Q: The target is a ferritin-like diiron domain-containing protein from the FCB group, and the binder is a 94-residue minibinder.

Target sequence: MNTTNLLHDARAAEKEQALFYRALAALAEERGDTALSERLNGLHADEQHHLSRLTARLVELNEPLADLSHVASPAVELGEWESVAQVREADEIARYEMLLAQDIDADTRAMIESFLEAERAHERELGGKWMDA

Starting binder: MSLEEAIEKLRKWFDKAKAKVYELAEERGESGEMIIEDLENYWRLIKLAPNFEQLRIILNELQDYLEHRMKRQYGDDVDDVIQEFIELKDEILS

In silico complex, binder last:
């Protein structure tokens, strides 16, 4: 498995994840649920930050960037958004764990470790609050 | 326009954009650190772009970032900076 291919896949996945939370935030705003909208905007901001860091790392590695402007926004609903989001966060966690299992340079490893910690925090928040009590 | 000319015009825009974010973060008592870090990352990428096709991809990602992350954070107060970027991007890529 090619490590740079995994980084390209991660960049595309982060774009889709950013679009997912952006779409949910827009639905929450449309319904007038300001608290939910702000929570979802925070999640969107984290994913967009991860996207920018992955873009930077690929350029540093002299990898040509794929054009992600055409990545489709996932279809979203507010009714069960937390459980859908938790599944998506688990997929992100698995992707980053796969990257960490590769022989990667120290800078890439440090970046991915920080992303993994963030995604694990997202997953705990989304699915486990009542179970943690 | 040459790649070097485009990069110099973008440098000037980045100086303005960072100054605006510092000003707004201070005025609002908020941390602007993540946005500044992201802007500095994009500026570094722009300097490394090997050709106009890669520059276009980077600038399009940056525009999406400005319109959805920076605009969300600072609202209408960053509209002029974002519009200036859009006009500059269109000039560079024309």
């Amino acid at each position: 498995m090619n490590t740079t291919n995994l980084l390209h896949d991660a960049r595309a996945a982060e774009k889709e994840q950013a679009l997912f939370y952006r779409a949910l935030a827009a639905l929450a705003e449309e319904r007038g649920d300001t608290a939910l909208s702000e929570r979802l905007n925070g999640l969107h901001a984290d994913e967009q930050h991860h996207l920018s860091r992955l873009t930077a790392r690929l350029v540093e590695l002299n990898e040509p960037l794929a054009d992600l402007s055409h990545v489709a926004s996932p279809a979203v609903e507010l009714g069960e958004w937390e459980s859908v989001a938790q599944v998506r966060e688990a997929d992100e966690i698995a992707r980053y764990e796969m990257l960490l299992a590769q022989d990667i340079d120290a800078d890439t490893r440090a970046m991915i470790e920080s992303f993994l910690e963030a995604e694990r925090a997202h997953e705990r928040e989304l699915g486990g609050k009542w179970m943690d009590a | 326009m040459s790649l070097e000319e485009a990069i110099e015009k973008l440098r000037k825009w980045f100086d303005k954009a960072k100054a605006k974010v510092y000003e707004l973060a201070e005025e609002r008592g908020e941390s602007g650190e993540m946005i500044i870090e992201d802007l500095e990352n994009y500026w570094r990428l722009i300097k490394l772009a090997p050709n106009f096709e890669q520059l276009r991809i980077i600038l399009n990602e940056l525009q999406d970032y400005l319109e959805h992350r920076m605009k969300r954070q600072y609202g209408d107060d960053v509209d002029d900076v974002i519009q200036e970027f859009i006009e500059l991007k269109d000039e560079i890529l024309s």

How does this design sit on the target?

A: The structures and binding outcomes here are computational estimates, and none has been measured. The binder's second helix lies along a target helix, from H49 to E60. Its third helix meets the target loop from P64 to D67 and extends across a polar helical surface that includes R11, K15, R22 and Q48. Each round is compared with the parent sequence, meaning the best design so far.

Q: What does Q54K do in the binder's third helix?

A: Predicted affinity is about the same, so the parent sequence stays. Glutamine rests against target P64 and L65 and hydrogen-bonds to the L65 backbone. Lysine bonds to the target's E63 backbone instead, which may offset the contacts it gives up.

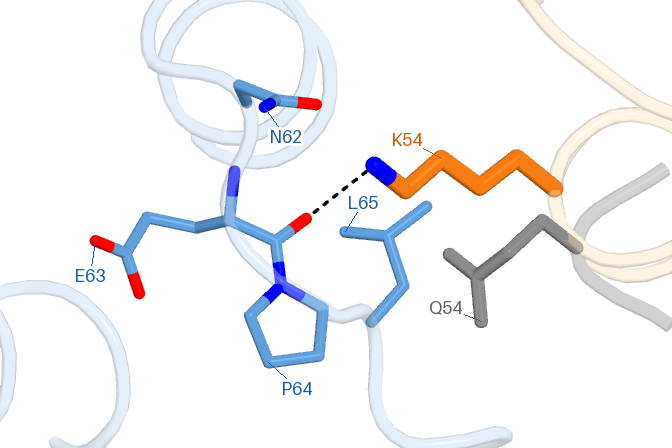
Q54K near target E63, P64 and L65, with the old side chain gray, the new one orange and target residues blue. The close-ups each come from a single predicted structure, whose polar contacts are dashed; the description keeps to bonds found in a majority of the models.

Q: And Q54W/I57W, in the same helix?

A: The pair ranks lower. W54 loses hold of the target loop, while W57 keeps target L65 and D67 but not A66. Binder R56 also loses its salt bridge to target D67. Two bulky rings may fit this loop poorly, though neither can be blamed alone.

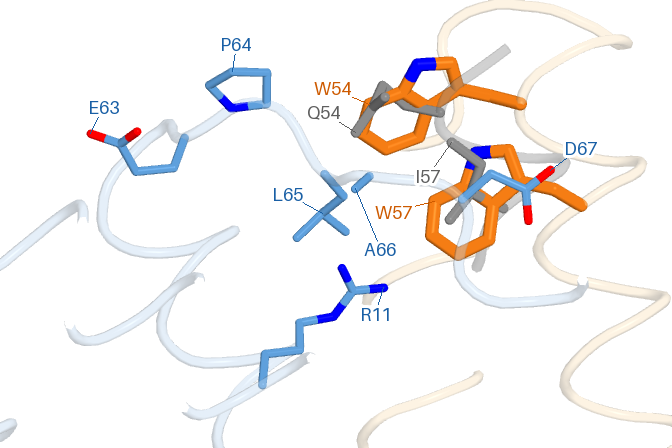
Q54W/I57W beside target R11 and the loop from E63 to D67.

Q: How does E37N/E61W fare?

A: It is predicted to destabilize the complex greatly. In the third helix, E61 forms a salt bridge with target R11, hydrogen-bonds to T55 and touches L51, whereas tryptophan only grazes the area. N37, in the second helix, gains a contact with target H49. Losing the glutamate's polar partnerships is the likelier cause, but the swaps are not separated.

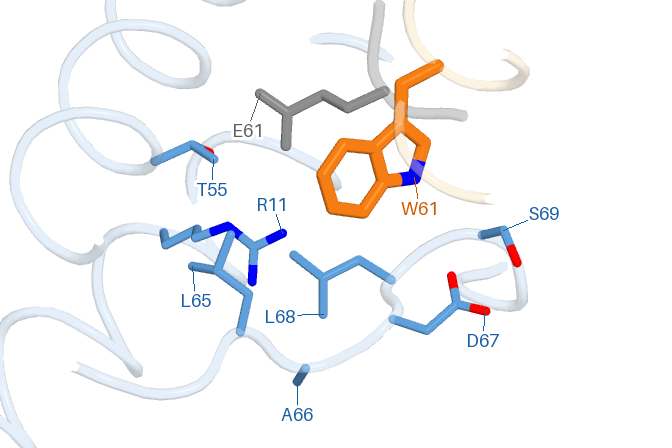
E61W with target R11, T55 and residues L65 to S69.

Q: What about R44S, in the second helix?

A: That is expected to hurt. Arginine lies against target E60 and forms a salt bridge with it. Serine, short and uncharged, makes no lasting contact.

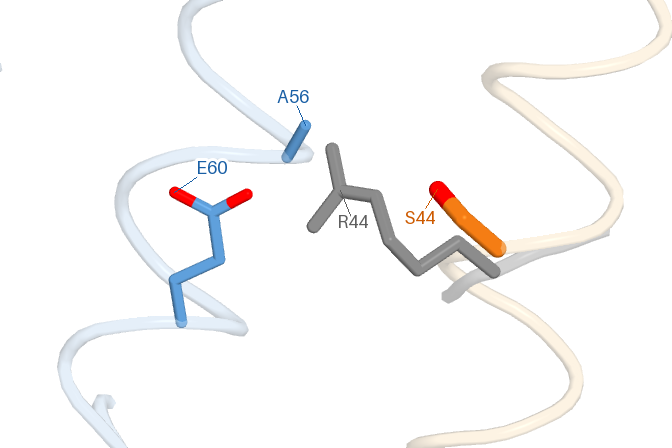
R44S near target A56 and E60.

Q: What happens with R44V/D64Y?

A: Predicted affinity is much lower. Valine loses the bridge to target E60. In the third helix, D64 pairs with target K15 and R22 and hydrogen-bonds to Q48; tyrosine instead touches target L19 and Q48 and bonds to H44. These contacts apparently cannot replace the charge pairs lost at both sites.

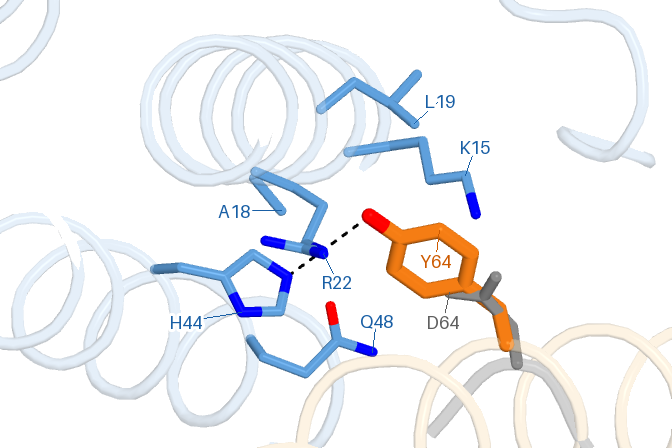
D64Y among target K15, L19, R22, H44 and Q48.

Q: And D64A by itself?

A: It ranks far lower. Alanine gives up the bridges to target K15 and R22 and the hydrogen bond to Q48. With no other contacts changing, this points to binder D64 as an anchor.

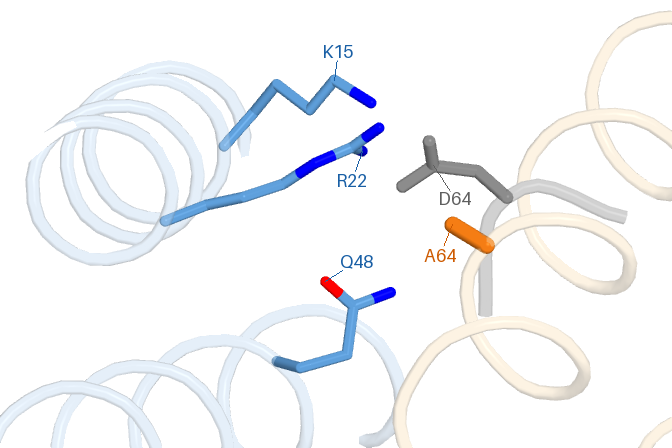
D64A with target K15, R22 and Q48.

Q: How does R44K compare with the parent sequence?

A: It is predicted to destabilize the complex. Lysine keeps the positive charge yet fails to hold target E60, and binder D64 loses its hydrogen bond to target Q48. Arginine's longer reach and broad charged tip may be what the bridge needs.

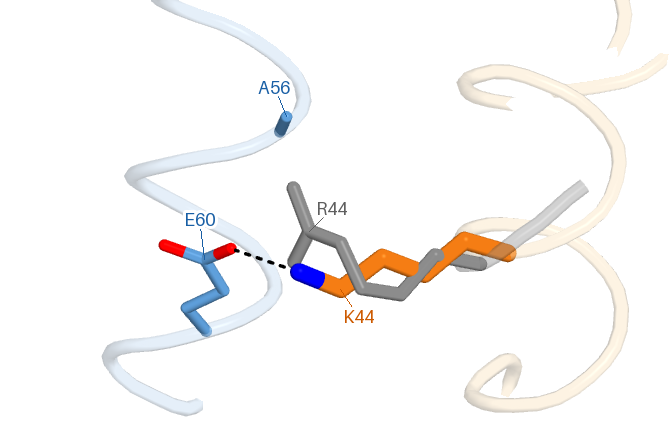
R44K beside target A56 and E60.

Q: What does D64N do?

A: It is expected to hurt badly. Asparagine is nearly the shape of aspartate but neutral, and it only brushes target K15 and Q48, with the salt bridges gone. That suggests the negative charge itself matters at this basic patch.

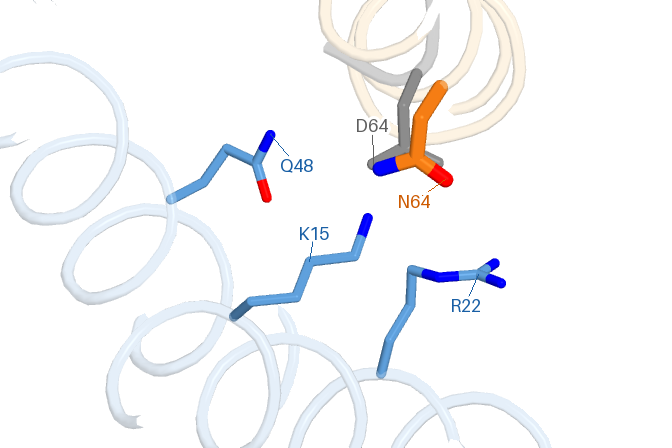
D64N facing target K15, R22 and Q48.

Q: And R72K, farther along the third helix?

A: The ranking is essentially unchanged, and the starting design remains the parent sequence. Both side chains touch target N41. Lysine adds a salt bridge to target E29, with no evident benefit.

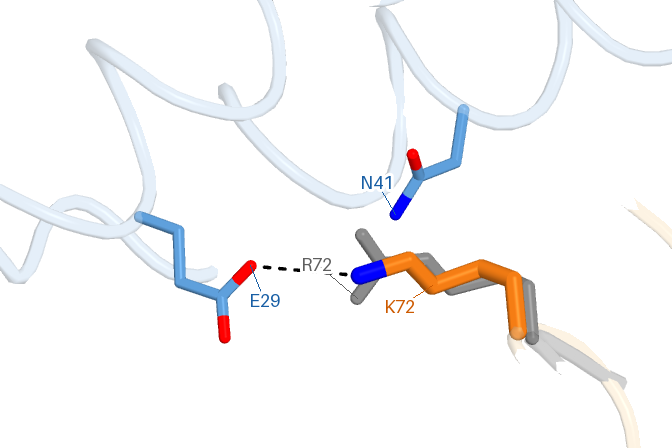
R72K with target E29 and N41.

Q: What comes of E37K/H68F?

A: Predicted affinity is higher, and this becomes the parent sequence. H68, in the third helix, touches and hydrogen-bonds to target R22; phenylalanine drops the bond but lies against both R22 and H44 of the target. Binder position 37 has no stable contact before or after, and the second helix loses contacts with target H49, S52 and T55. The phenyl ring may suit the flat faces of arginine and histidine, but the charge reversal at 37 could also contribute.

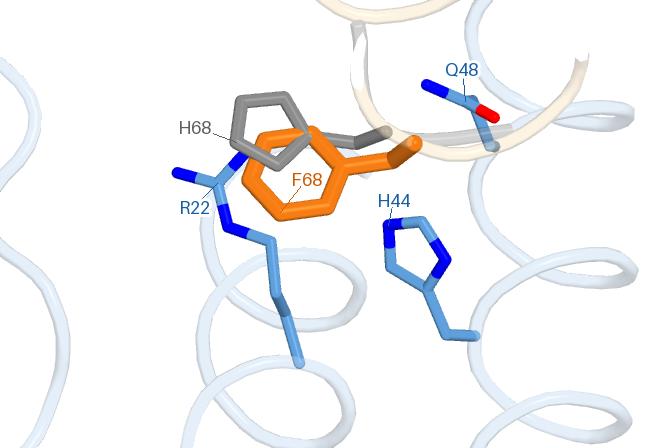
H68F near target R22, H44 and Q48.

Q: On that background, what about R44W/R69T?

A: This round ranks lower. Tryptophan leans on target A56 and E60 but cannot form arginine's salt bridge. In the third helix, T69 turns a faint contact with target Q48 into a hydrogen bond, and binder D64 gains a bridge to target R22. The drop fits the other swaps at 44, although T69 may share responsibility.

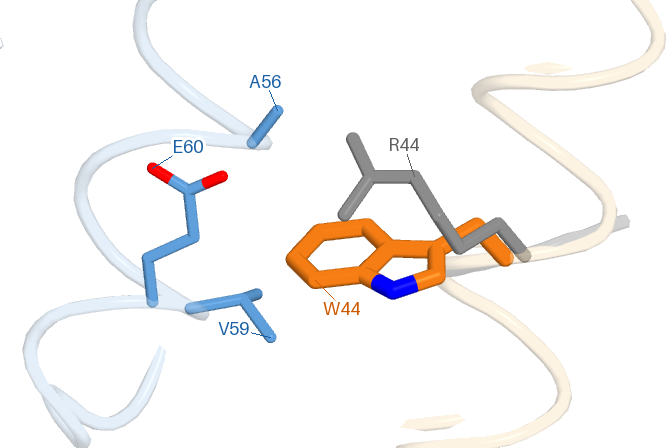
R44W against target A56, V59 and E60.

Q: How does R72K behave in this parent sequence?

A: Again predicted affinity hardly moves, and the swap is not kept. Lysine retains target N41 and bridges to E29, while binder D64 gains bonds to target R22 and Q48. Extra polar contacts in a model need not add up to a better design.

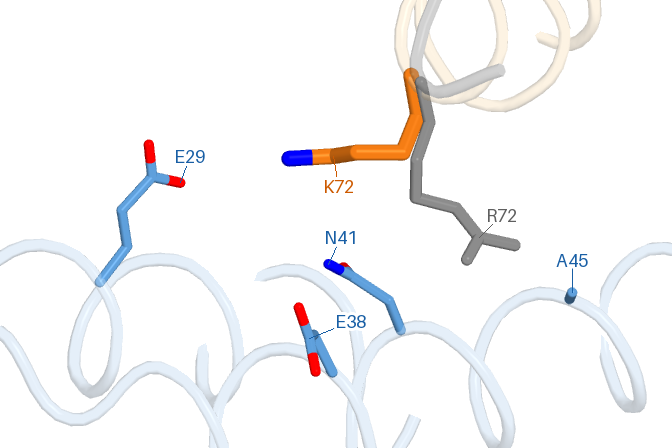
R72K among target E29, E38, N41 and A45.

Q: What about L45A, in the second helix?

A: It is predicted to stabilize the complex and is carried forward. Alanine touches target A56 and V59, just as leucine does. Binder L48 loses target V59, but binder M34 now meets target A45 and H49, and binder D38 regains its hydrogen bond to H49. A smaller side chain may let the helix settle more favorably along the target.

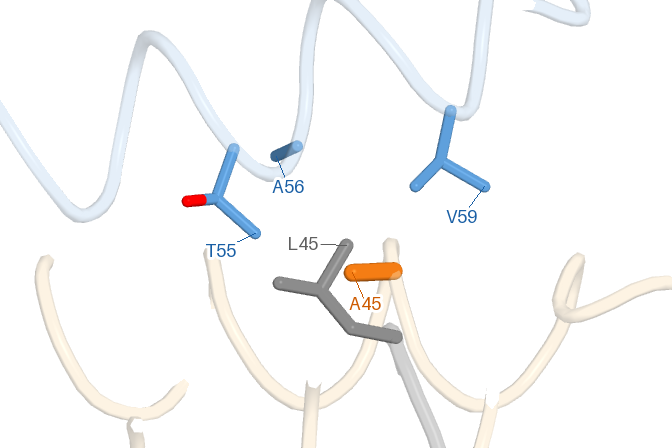
L45A opposite target T55, A56 and V59.

Q: And L48P/R72F?

A: It ranks about level, so the parent sequence stands. Leucine touches target E60, while proline only skims V59, and binder A45 loses its contacts. In this parent sequence R72 bonds to target E29 and S37 and touches N41; phenylalanine keeps only N41. Proline also tends to disturb helices, so the structure does not readily explain this tolerance.

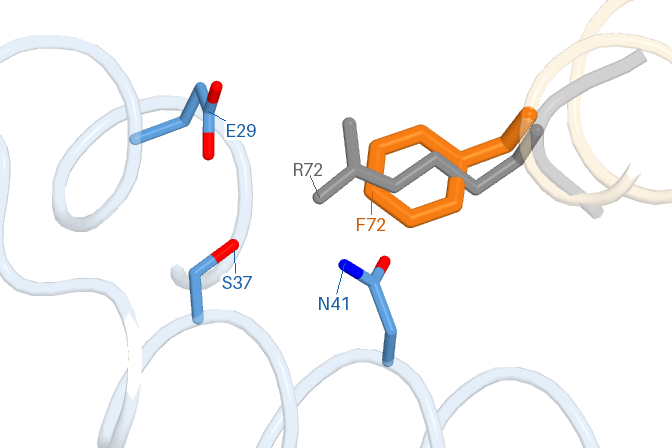
R72F with target E29, S37 and N41.

Q: What is the result of Y42I/A45M, both in the second helix?

A: Predicted affinity is far lower. Tyrosine rests on target S52, which isoleucine scarcely reaches. Methionine spreads beyond target A56 and V59 to S52 and T55, yet binder D38 and N41 lose their hydrogen bonds to S52. Renewed bulk at 45 may displace the helix, consistent with L45A, though removing the tyrosine could matter as much.

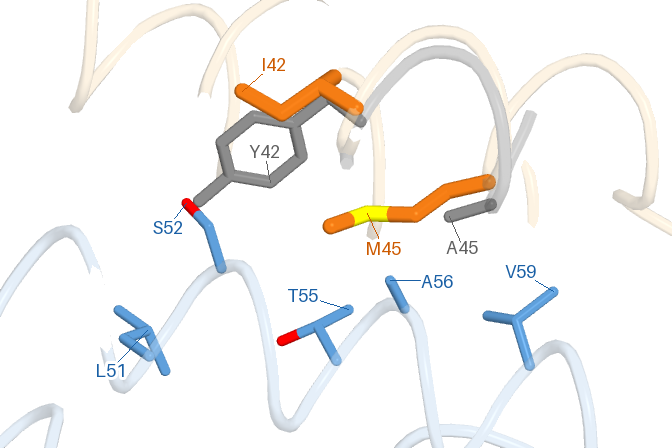
Y42I/A45M along target L51, S52, T55, A56 and V59.

Q: How about D64E/R72E?

A: The pair is expected to make little difference and is not adopted. E64 keeps the bridge to target K15 but not R22. E72 loses target E29 and S37 while touching and hydrogen-bonding to N41. Unlike the earlier swaps at 64, glutamate preserves the negative charge, which plausibly explains why it is tolerated.

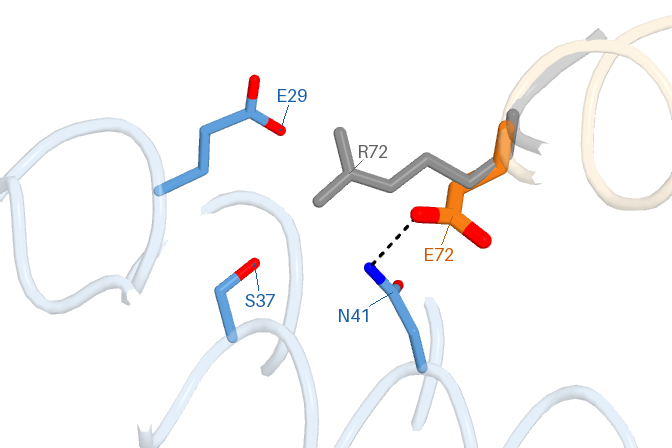
R72E near target E29, S37 and N41.

Q: And I57V/R72M?

A: There is no clear change in rank, so the parent sequence is retained. Valine still touches target L65 and D67, losing A66. Methionine keeps target N41 without arginine's bonds to E29 and S37, which again appear dispensable.

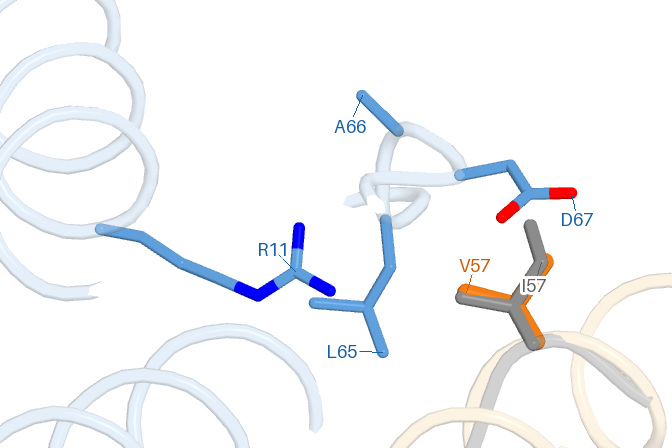
I57V beside target R11, L65, A66 and D67.

Q: Which design ranks highest overall?

A: The one carrying E37K/L45A/H68F. It ranks far above the start, and its interface is predicted with confidence.

Its sequence: MSLEEAIEKLRKWFDKAKAKVYELAEERGESGEMIIKDLENYWRAIKLAPNFEQLRIILNELQDYLEFRMKRQYGDDVDDVIQEFIELKDEILS

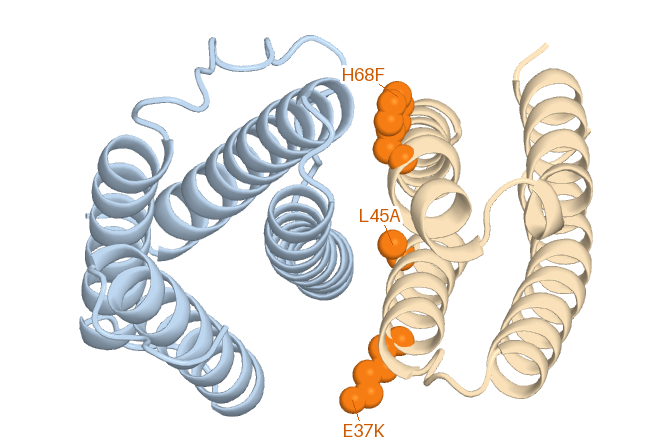
The whole final complex, with the target pale blue, the binder pale orange and the side chains changed by E37K/L45A/H68F as orange spheres.

Q: So what does this target want from a binder?

A: The predictions favor well-placed complementary charges. Binder position 64 needs an acid facing target K15 and R22, and position 44 does best with arginine facing target E60, where even lysine falls short. Glutamate at 61, opposite target R11 and T55, also looks important, though that rests on a paired swap.

They also favor a small residue at binder 45 against target A56 and V59, with binder M34, D38, N41 and Y42 lying along the target helix around H49 and S52. Phenylalanine at 68, against target R22, is favored in combination with K37. At the target loop, moderate side chains suffice: glutamine or lysine at binder 54, and isoleucine or valine at 57. Binder position 72 accepts varied chemistry.

The changes to avoid, by these predictions, are neutralizing binder 64, replacing R44, and probably adding bulk at 45 or 61, or at 54 and 57 together.